Engineer: The target is the bacterial acyl carrier protein AcpP: MSDTAERVKKIVIEHLGVDADKVTEQASFIDDLGADSLDTVELVMAFEEEFGVEIPDDAAETILTVGDAVKYIDKASA

The starting antibody is: VH: QVQLQQPGAELVKPGASVKLSCKASGYTFTRATMHWVKQRPGRGLEWIGRILPLNGITKYNEKFKSKATLTVDKPSSTAYMQLSSLTSEDSAVYYCARTLVGKGFRLDYWGQGTTVTVSS VL: QAVVTQESALTTSPGETVTLTCRSSTGAVGDGYIVNWVQEKPDHLFTGLIGGTSNRIPGVPARFSGSLIGNKAALTITGAQTEDEAIYFCALRYGGILVFGGGTKLTVL

Modelled complex:
């Protein structure tokens, strides 16, 4: 698991209160982890702050799973 | 130092509306979510809802959806809660409290509360 | 509609360890729950103690700790002090909704 993936997972666990074993790459924030739309905006804001990246609204719309977040952050950080 | 400043008291008549304010200072207003909480003597605390000042998105306790409306004014770093169609059941102390985005879910700072008295 | 239950009152003595508990009517406090502990002192002085279930808020004395014990959330005060006499509320966040317990009056004699 990459450093980015570990840090994303920690943020997700802390924000949503879910068990760590539920936070897989394929996990959907809404469908699998119980996030509502406000939660997803707050998660994106937390990712921006943690990684020092910008996630514009159109990019944020493509971030539906934990894996989507990791991929975007890795690309934006490169 | 984080502060959430609320007026101490509001006296209002039944059937009217009141708009309660919570002025934030000491942090970036758009990087935290503001919560509102009702306290009546002997009834404990009830969560009313939350608002994210960045974009104005809200989440309400179903019990308060038709009673409370949460808004913000970003330039003044002020959150508002409007209570409509006031009855004696709305007489309470109302607090604002914040959670920072990205630091887990932590209700770390609270306002001193506004005492709303609904009397004829 | 969860009901969050706390002890109504507990008595301890300075230097003792005391544990307050917080239970949800909808099930074990765990997956999908986030626990906050908040202290109320006179007059309506609320301060956060614990968020994220176990994370001490900066500036809170180290004697306060949060945990999960069995099916409940717990606030432990290790070495209680007289200034810890207060009302302690837990708040459970589940499914984006926050529900407060009824509060525990802690007396330190």
């Amino acid at each position: 698991m990459s450093d980015t993936a570990e840090r994303v997972k920690k943020i997700v666990i802390e924000h949503l209160g879910v068990d760590a074993d539920k936070v897989t790459e394929q996990a959907s924030f809404i469908d699998d982890l119980g996030a509502d739309s406000l939660d997803t905006v707050e998660l994106v804001m937390a990712f921006e702050e943690e990684f020092g990246v910008e996630i514009p609204d159109d990019a944020a719309e493509t971030i539906l799973t934990v894996g989507d977040a990791v991929k975007y952050i890795d690309k934006a950080s490169a | 130092q984080v502060q959430l400043q609320q007026p101490g008291a509001e006296l209002v008549k039944p059937g009217a509306s009141v708009k309660l304010s919570c002025k934030a200072s000491g942090y970036t207003f758009t990087r935290a979510t503001m919560h509102w909480v009702k306290q009546r003597p002997g009834r404990g605390l009830e969560w009313i809802g939350r608002i994210l000042p960045l974009n104005g998105i809200t989440k309400y306790n179903e019990k308060f959806k038709s009673k409370a409306t949460l808004t913000v004014d970003k330039p003044s770093s002020t959150a508002y809660m409007q209570l409509s169609s006031l009855t004696s059941e709305d007489s309470a102390v109302y607090y604002c409290a914040r959670t920072l985005v990205g630091k887990g879910f932590r209700l770390d700072y609270w306002g001193q509360g506004t005492t709303v008295t609904v009397s004829s | 509609q969860a009901v969050v239950t706390q002890e109504s009152a507990l008595t301890t003595s300075p230097g003792e360890t005391v544990t307050l508990t917080c239970r949800s009517s909808t099930g074990a406090v765990g997956d999908g729950y986030i626990v906050n502990w908040v202290q109320e002192k006179p007059d309506h002085l609320f301060t956060g103690l614990i968020g994220g279930t176990s994370n001490r808020i900066p500036g809170v004395p180290a004697r306060f700790s949060g945990s999960l014990i069995g099916n409940k959330a717990a606030l432990t005060i290790t070495g209680a002090q007289t200034e810890d006499e207060a009302i302690y509320f837990c708040a459970l966040r589940y499914g984006g909704i926050l529900v407060f317990g009824g509060g525990t009056k802690l007396t330190v004699l």

Analyst: All structures and effects here come from a prediction model, and real binding may differ.

Engineer: Numbering each chain sequentially, the first round changes heavy leucine 54 to tyrosine and heavy isoleucine 57 to leucine, both in CDR-H2. Leu54 rests on target Met45, and Ile57 on target Leu38. What happens?

Analyst: The pair is predicted to strengthen binding and becomes the running best. Tyr54 keeps Met45, reaches target Val41 and hydrogen bonds to target Asp57, while heavy Leu57 stays on Leu38. Elsewhere, heavy Arg31 gains a salt bridge to target Glu48. Fuller coverage of the hydrophobic patch may help, but neither mutation can be credited alone.

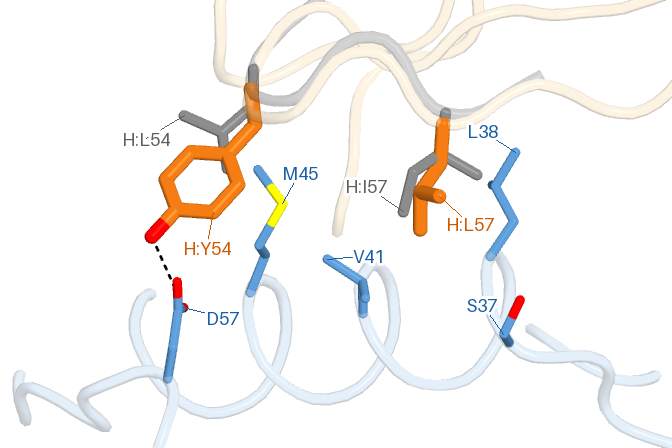
Heavy leucine 54 to tyrosine and isoleucine 57 to leucine near target Leu38, Val41, Met45 and Asp57, with old side chains gray, new ones orange and target residues blue. Only one of the repeated predictions is pictured each time, with dashes for its possible hydrogen bonds; some don't hold up in repeat predictions, and the text doesn't count them.

Engineer: What about heavy valine 101 to isoleucine, in CDR-H3? The valine lies against target Glu42, Met45 and Ala46.

Analyst: Predicted binding is essentially unchanged, so the running best stands. Isoleucine meets the same residues, and its extra carbon apparently adds little.

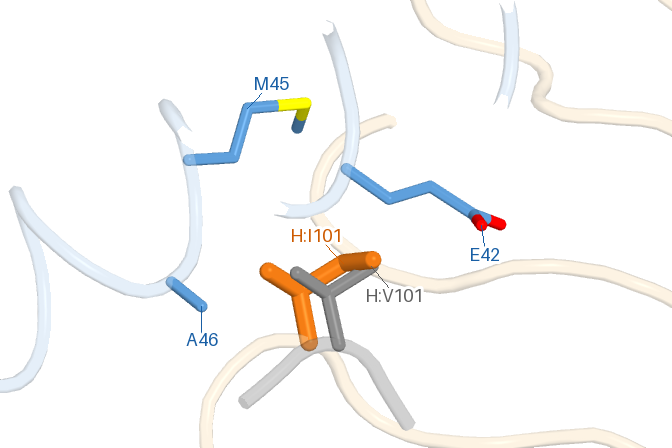
Heavy valine 101 to isoleucine beside target Glu42, Met45 and Ala46.

Engineer: Next come heavy leucine 52 to phenylalanine and light isoleucine 34 to lysine. Leu52 contacts target Leu38, Val41 and Met45; Ile34 contacts target His15, Leu16 and Gly17.

Analyst: This design is predicted to bind far more weakly and is dropped. The model cannot place it reliably on the target. The ring may crowd the helix, or the lysine may bring charge into a nonpolar contact.

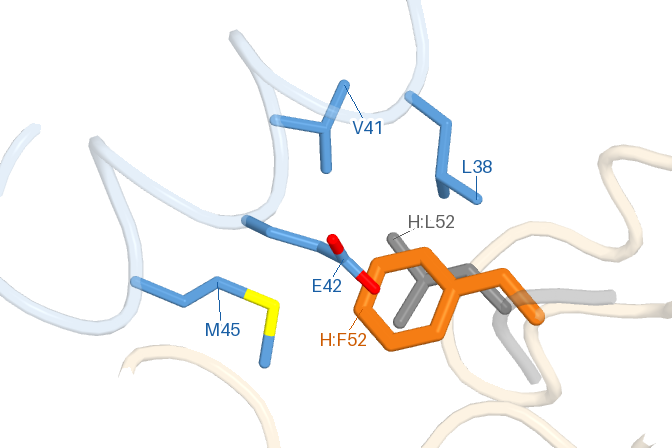
Heavy leucine 52 to phenylalanine near target Leu38, Val41, Glu42 and Met45.

Engineer: And heavy threonine 58 to tryptophan with light glycine 32 to histidine? Thr58 grazes target Leu38, and Gly32 in CDR-L1 makes a backbone hydrogen bond with target Gly17.

Analyst: The predicted effect is negative, so neither is kept. Trp58 still only grazes Leu38, His32 finds no stable partner, and neighboring light Asp31 loses target Asp19. A side chain at 32 may disturb the loop's close approach, though the tryptophan could contribute.

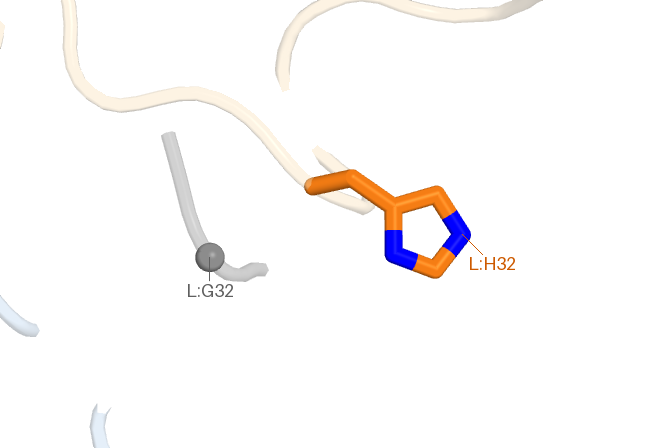
Light glycine 32 to histidine, with the old binder overlaid on the new pose and no target residue near enough to draw.

Engineer: Suppose we change light aspartate 31 to glutamate and light isoleucine 34 to leucine. Asp31 forms a salt bridge with target Lys22 and bonds to the backbone of target Asp19, close to its like charge. Ile34 lies along target His15 to Gly17.

Analyst: Predicted binding holds level, and the running best stays. Glu31 has no lasting contact, Leu34 keeps only Gly17, and light Gly32 loses its hydrogen bond. Relief of the repulsion from Asp19 might offset those losses.

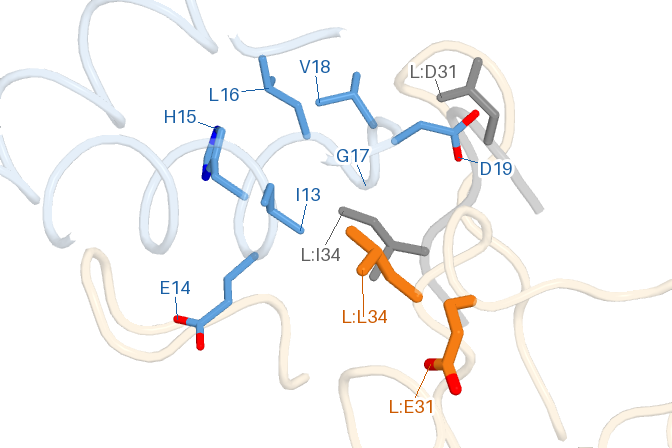
Light aspartate 31 to glutamate and isoleucine 34 to leucine along target Ile13 to Asp19.

Engineer: How does heavy leucine 57 to tyrosine fare? The leucine sits on target Leu38.

Analyst: The predicted effect is neutral, and leucine stays. Tyrosine spreads over target Ser37, Leu38 and Val41, so there seems to be room for a ring but no reward.

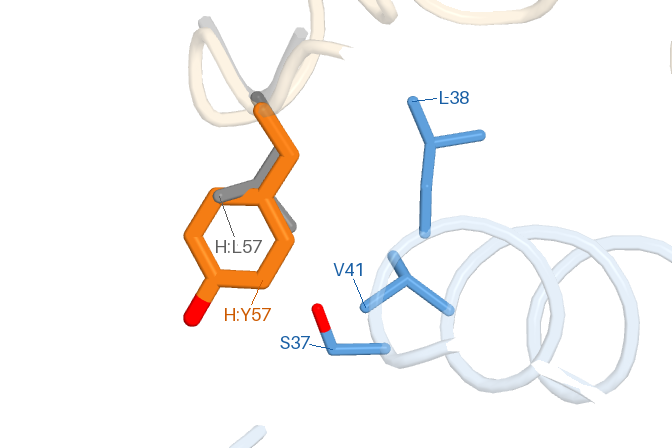
Heavy leucine 57 to tyrosine beside target Ser37, Leu38 and Val41.

Engineer: Now heavy arginine 31 to histidine and heavy tyrosine 54 to lysine. Arg31 in CDR-H1 lies on target Met45, bonds to its backbone and pairs with target Glu48. Tyr54 touches target Val41, Met45 and Asp57.

Analyst: Together they are predicted to weaken binding greatly and are discarded. His31 hardly reaches Met45, Lys54 keeps only Met45, and heavy Arg50 loses a salt bridge to target Asp36. Histidine is shorter than arginine and mostly uncharged, which probably suits this acidic spot poorly, but lysine may share the blame.

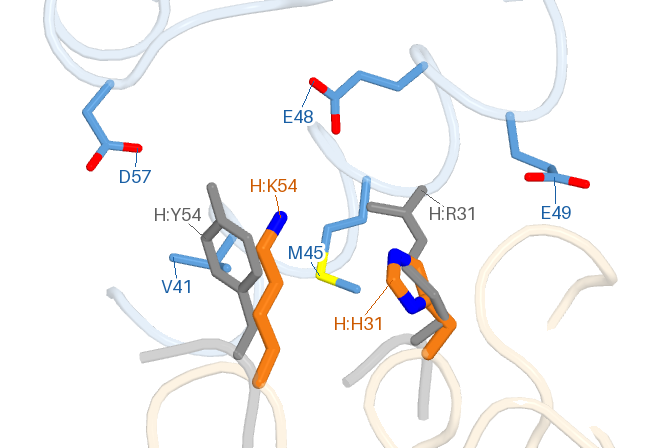
Heavy arginine 31 to histidine and tyrosine 54 to lysine near target Val41, Met45, Glu48, Glu49 and Asp57.

Engineer: What of heavy phenylalanine 105 to leucine? This CDR-H3 residue only brushes target Glu14.

Analyst: It is predicted to bind more weakly, so phenylalanine stays. Leu105 brushes target His15, while heavy Arg50 loses target Asp36 and heavy Val101 loses target Ala46. The effect seems indirect, perhaps through how the loops sit in this design.

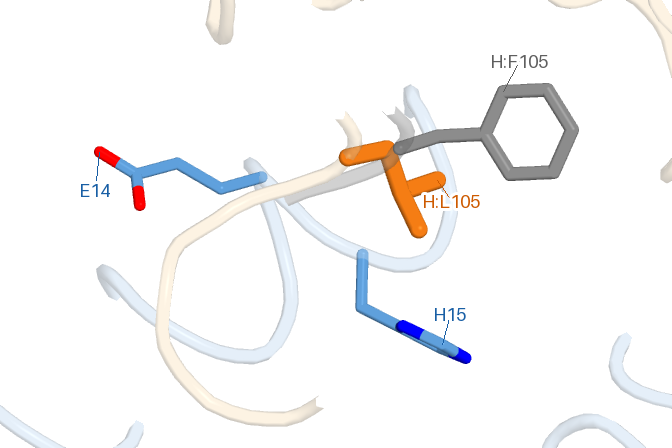
Heavy phenylalanine 105 to leucine near target Glu14 and His15.

Engineer: And heavy valine 101 to threonine, where valine meets target Glu42, Met45 and Ala46?

Analyst: No real change in binding is predicted, and valine remains. Threonine keeps those contacts, suggesting that the shared branched shape matters more than polarity.

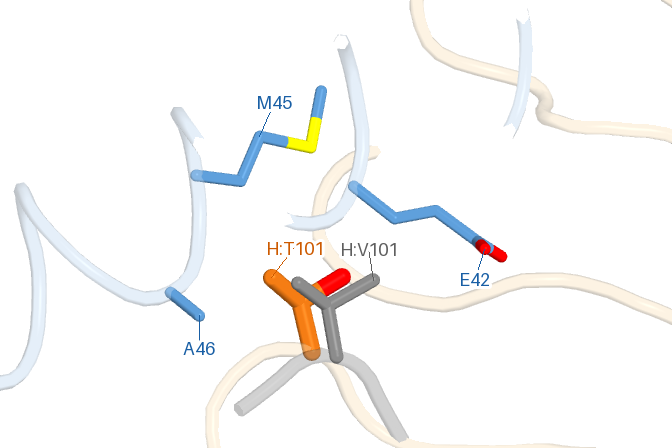
Heavy valine 101 to threonine beside target Glu42, Met45 and Ala46.

Engineer: Heavy tyrosine 54 to phenylalanine removes a hydroxyl. The tyrosine bonds to target Asp57 and covers target Val41 and Met45.

Analyst: Predicted binding is about the same, leaving the running best in place. Phe54 touches only Met45, so the hydrogen bond appears dispensable.

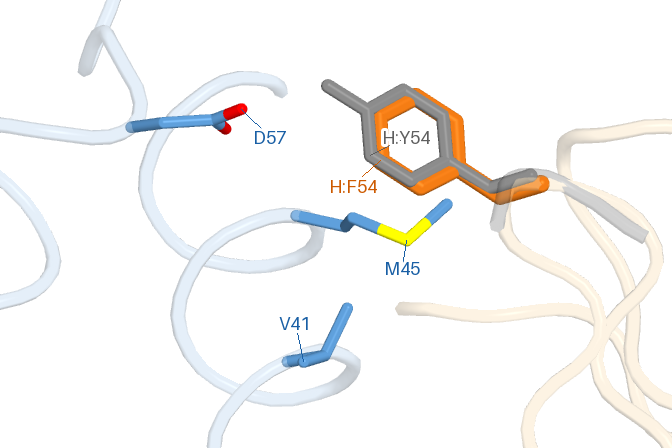
Heavy tyrosine 54 to phenylalanine near target Val41, Met45 and Asp57.

Engineer: What about light glycine 32 to serine alone? The glycine's backbone bonds to target Gly17.

Analyst: That is predicted to weaken binding, and glycine stays. Ser32 merely skims target Gly17, Asp19 and Lys22, and heavy Leu52 slips off target Leu38. Even a small side chain seems to shift the fit, in keeping with the histidine round.

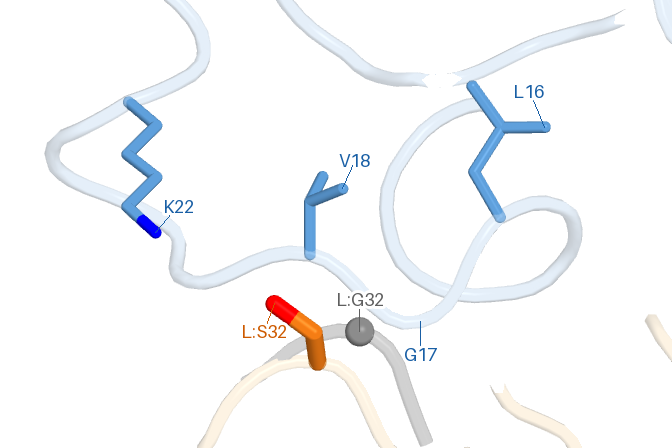
Light glycine 32 to serine near target Leu16, Gly17, Val18 and Lys22.

Engineer: In CDR-L3, light Arg93 has a salt bridge with target Asp39. What does light arginine 93 to asparagine do?

Analyst: The predicted effect is positive, making this the running best. Asn93 hydrogen bonds to the backbone of target Glu14 and His15. Heavy Lys59 picks up Asp39, and heavy Arg106 pairs with Glu14, although heavy Arg50 loses target Asp36 and heavy Tyr54 loses target Asp57. The short amide probably fits the helix end better, while another positive residue covers the vacated aspartate.

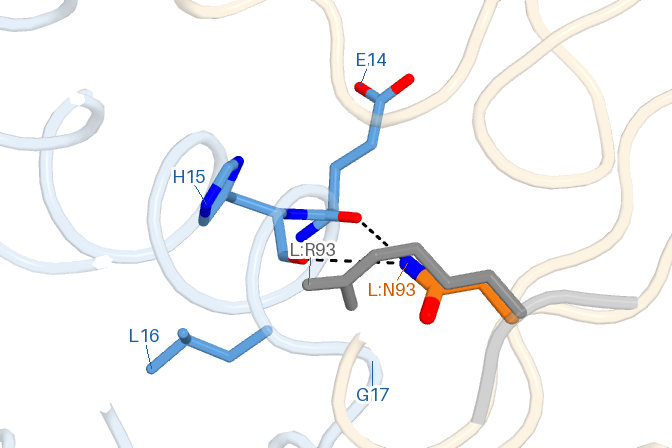
Light arginine 93 to asparagine near target Glu14 to Gly17, with the old binder overlaid on the new pose.

Engineer: Next are heavy lysine 59 to valine and heavy lysine 103 to arginine. Lys59 pairs with target Asp36 and Asp39, while Lys103 just grazes target Glu14.

Analyst: The predicted effect is strongly negative, with no dependable pose, and both are rejected. Removing the charge facing the aspartates is the likelier cause, though this round cannot separate the mutations.

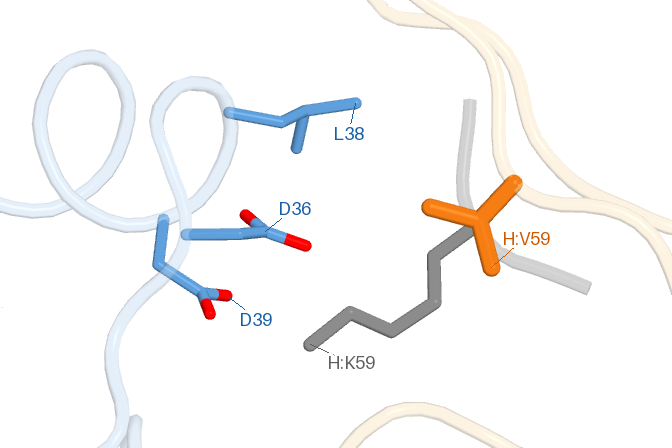
Heavy lysine 59 to valine near target Asp36, Leu38 and Asp39.

Engineer: And heavy leucine 57 to histidine with heavy glycine 104 to lysine? Leu57 rests on target Ser37 and Leu38; Gly104 lightly touches target Glu14 and His15.

Analyst: This version is predicted to bind much more weakly and is set aside. Its placement is too uncertain to read contacts. Tyrosine fitted at 57 earlier, so histidine's polarity or the loss of a flexible glycine seems more suspect than ring size.

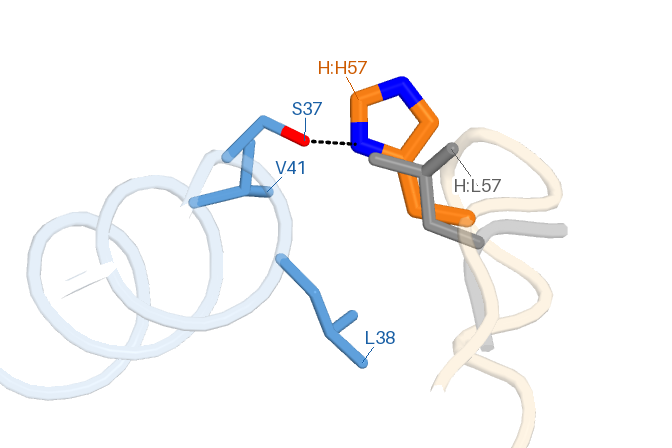
Heavy leucine 57 to histidine near target Ser37, Leu38 and Val41.

Engineer: What if heavy valine 101 to isoleucine and heavy phenylalanine 105 to leucine come together? Val101 now contacts only target Met45, and Phe105 skims target His15.

Analyst: The combination is predicted to bind more tightly and becomes the running best. Ile101 reaches target Met45 and Ala46, while Leu105 remains peripheral. Light Gly32 gains a backbone bond with target Val18, though heavy Tyr54 leaves target Val41. Neither mutation helped alone earlier, so the gain may depend on their pairing or on light Asn93.

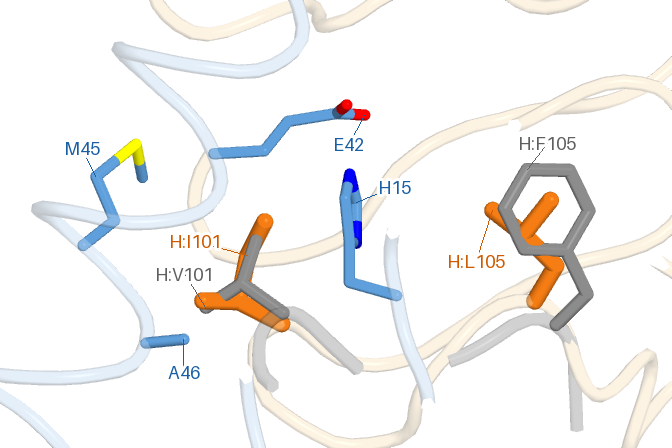
Heavy valine 101 to isoleucine and phenylalanine 105 to leucine near target His15, Glu42, Met45 and Ala46.

Engineer: How about heavy tyrosine 54 to leucine, with the tyrosine now touching only target Met45?

Analyst: Predicted binding barely moves, and tyrosine is retained. Leucine also rests on Met45, so a ring seems unnecessary here.

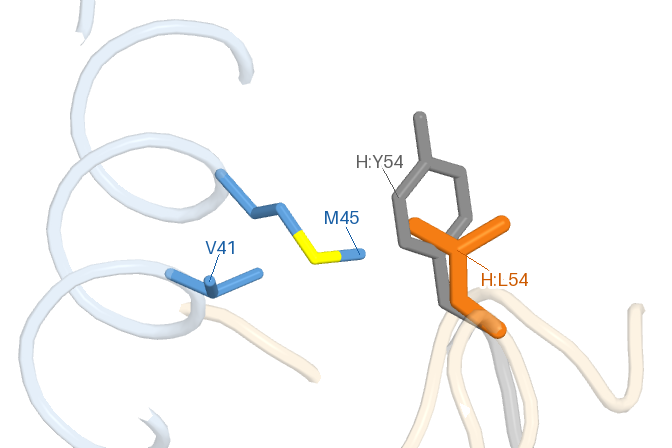
Heavy tyrosine 54 to leucine near target Val41 and Met45.

Engineer: Which design comes out best overall?

Analyst: The one carrying heavy Tyr54, Leu57, Ile101 and Leu105 with light Asn93. It has a confidently modelled interface and is predicted to bind far more tightly than the start: VH: QVQLQQPGAELVKPGASVKLSCKASGYTFTRATMHWVKQRPGRGLEWIGRILPYNGLTKYNEKFKSKATLTVDKPSSTAYMQLSSLTSEDSAVYYCARTLIGKGLRLDYWGQGTTVTVSS VL: QAVVTQESALTTSPGETVTLTCRSSTGAVGDGYIVNWVQEKPDHLFTGLIGGTSNRIPGVPARFSGSLIGNKAALTITGAQTEDEAIYFCALNYGGILVFGGGTKLTVL

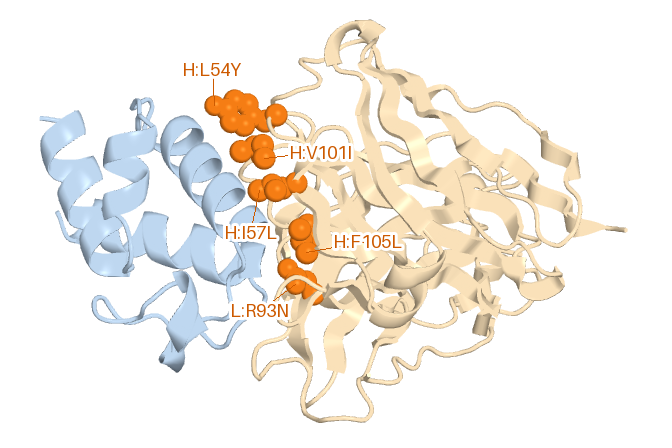
The final complex, with the target pale blue, the binder pale orange and side chains that differ from the start as orange spheres.

Engineer: What does this target want from a binder?

Analyst: The predictions favor hydrophobic side chains over the helical patch of target Leu38, Val41, Met45 and Ala46, supplied by heavy Leu52, Tyr54, Leu57 and Ile101. Positions 54 and 57 accept aliphatic or aromatic residues, and 101 accepts small branched ones.

Around that patch, they favor positive charges facing the target's acids: heavy Arg31 at Glu49, Arg50 at Asp39 and Glu42, Lys59 at Asp36 and Asp39, and Arg106 at Glu14. Heavy Thr33 adds a hydrogen bond to target Glu42.

Along target Ile13 to Val18, they favor a close fit, with light Ile34 packing and light Asn93, Gly32, Gly95 and Gly96 bonding to the target's backbone. Asparagine outdoes arginine at light 93, so positive charge is not useful everywhere.

Avoid a side chain at light 32. On the less certain evidence of paired mutations, also avoid removing the charge at heavy 31 or 59, enlarging heavy 52 or 104, and putting lysine or histidine into the hydrophobic contacts.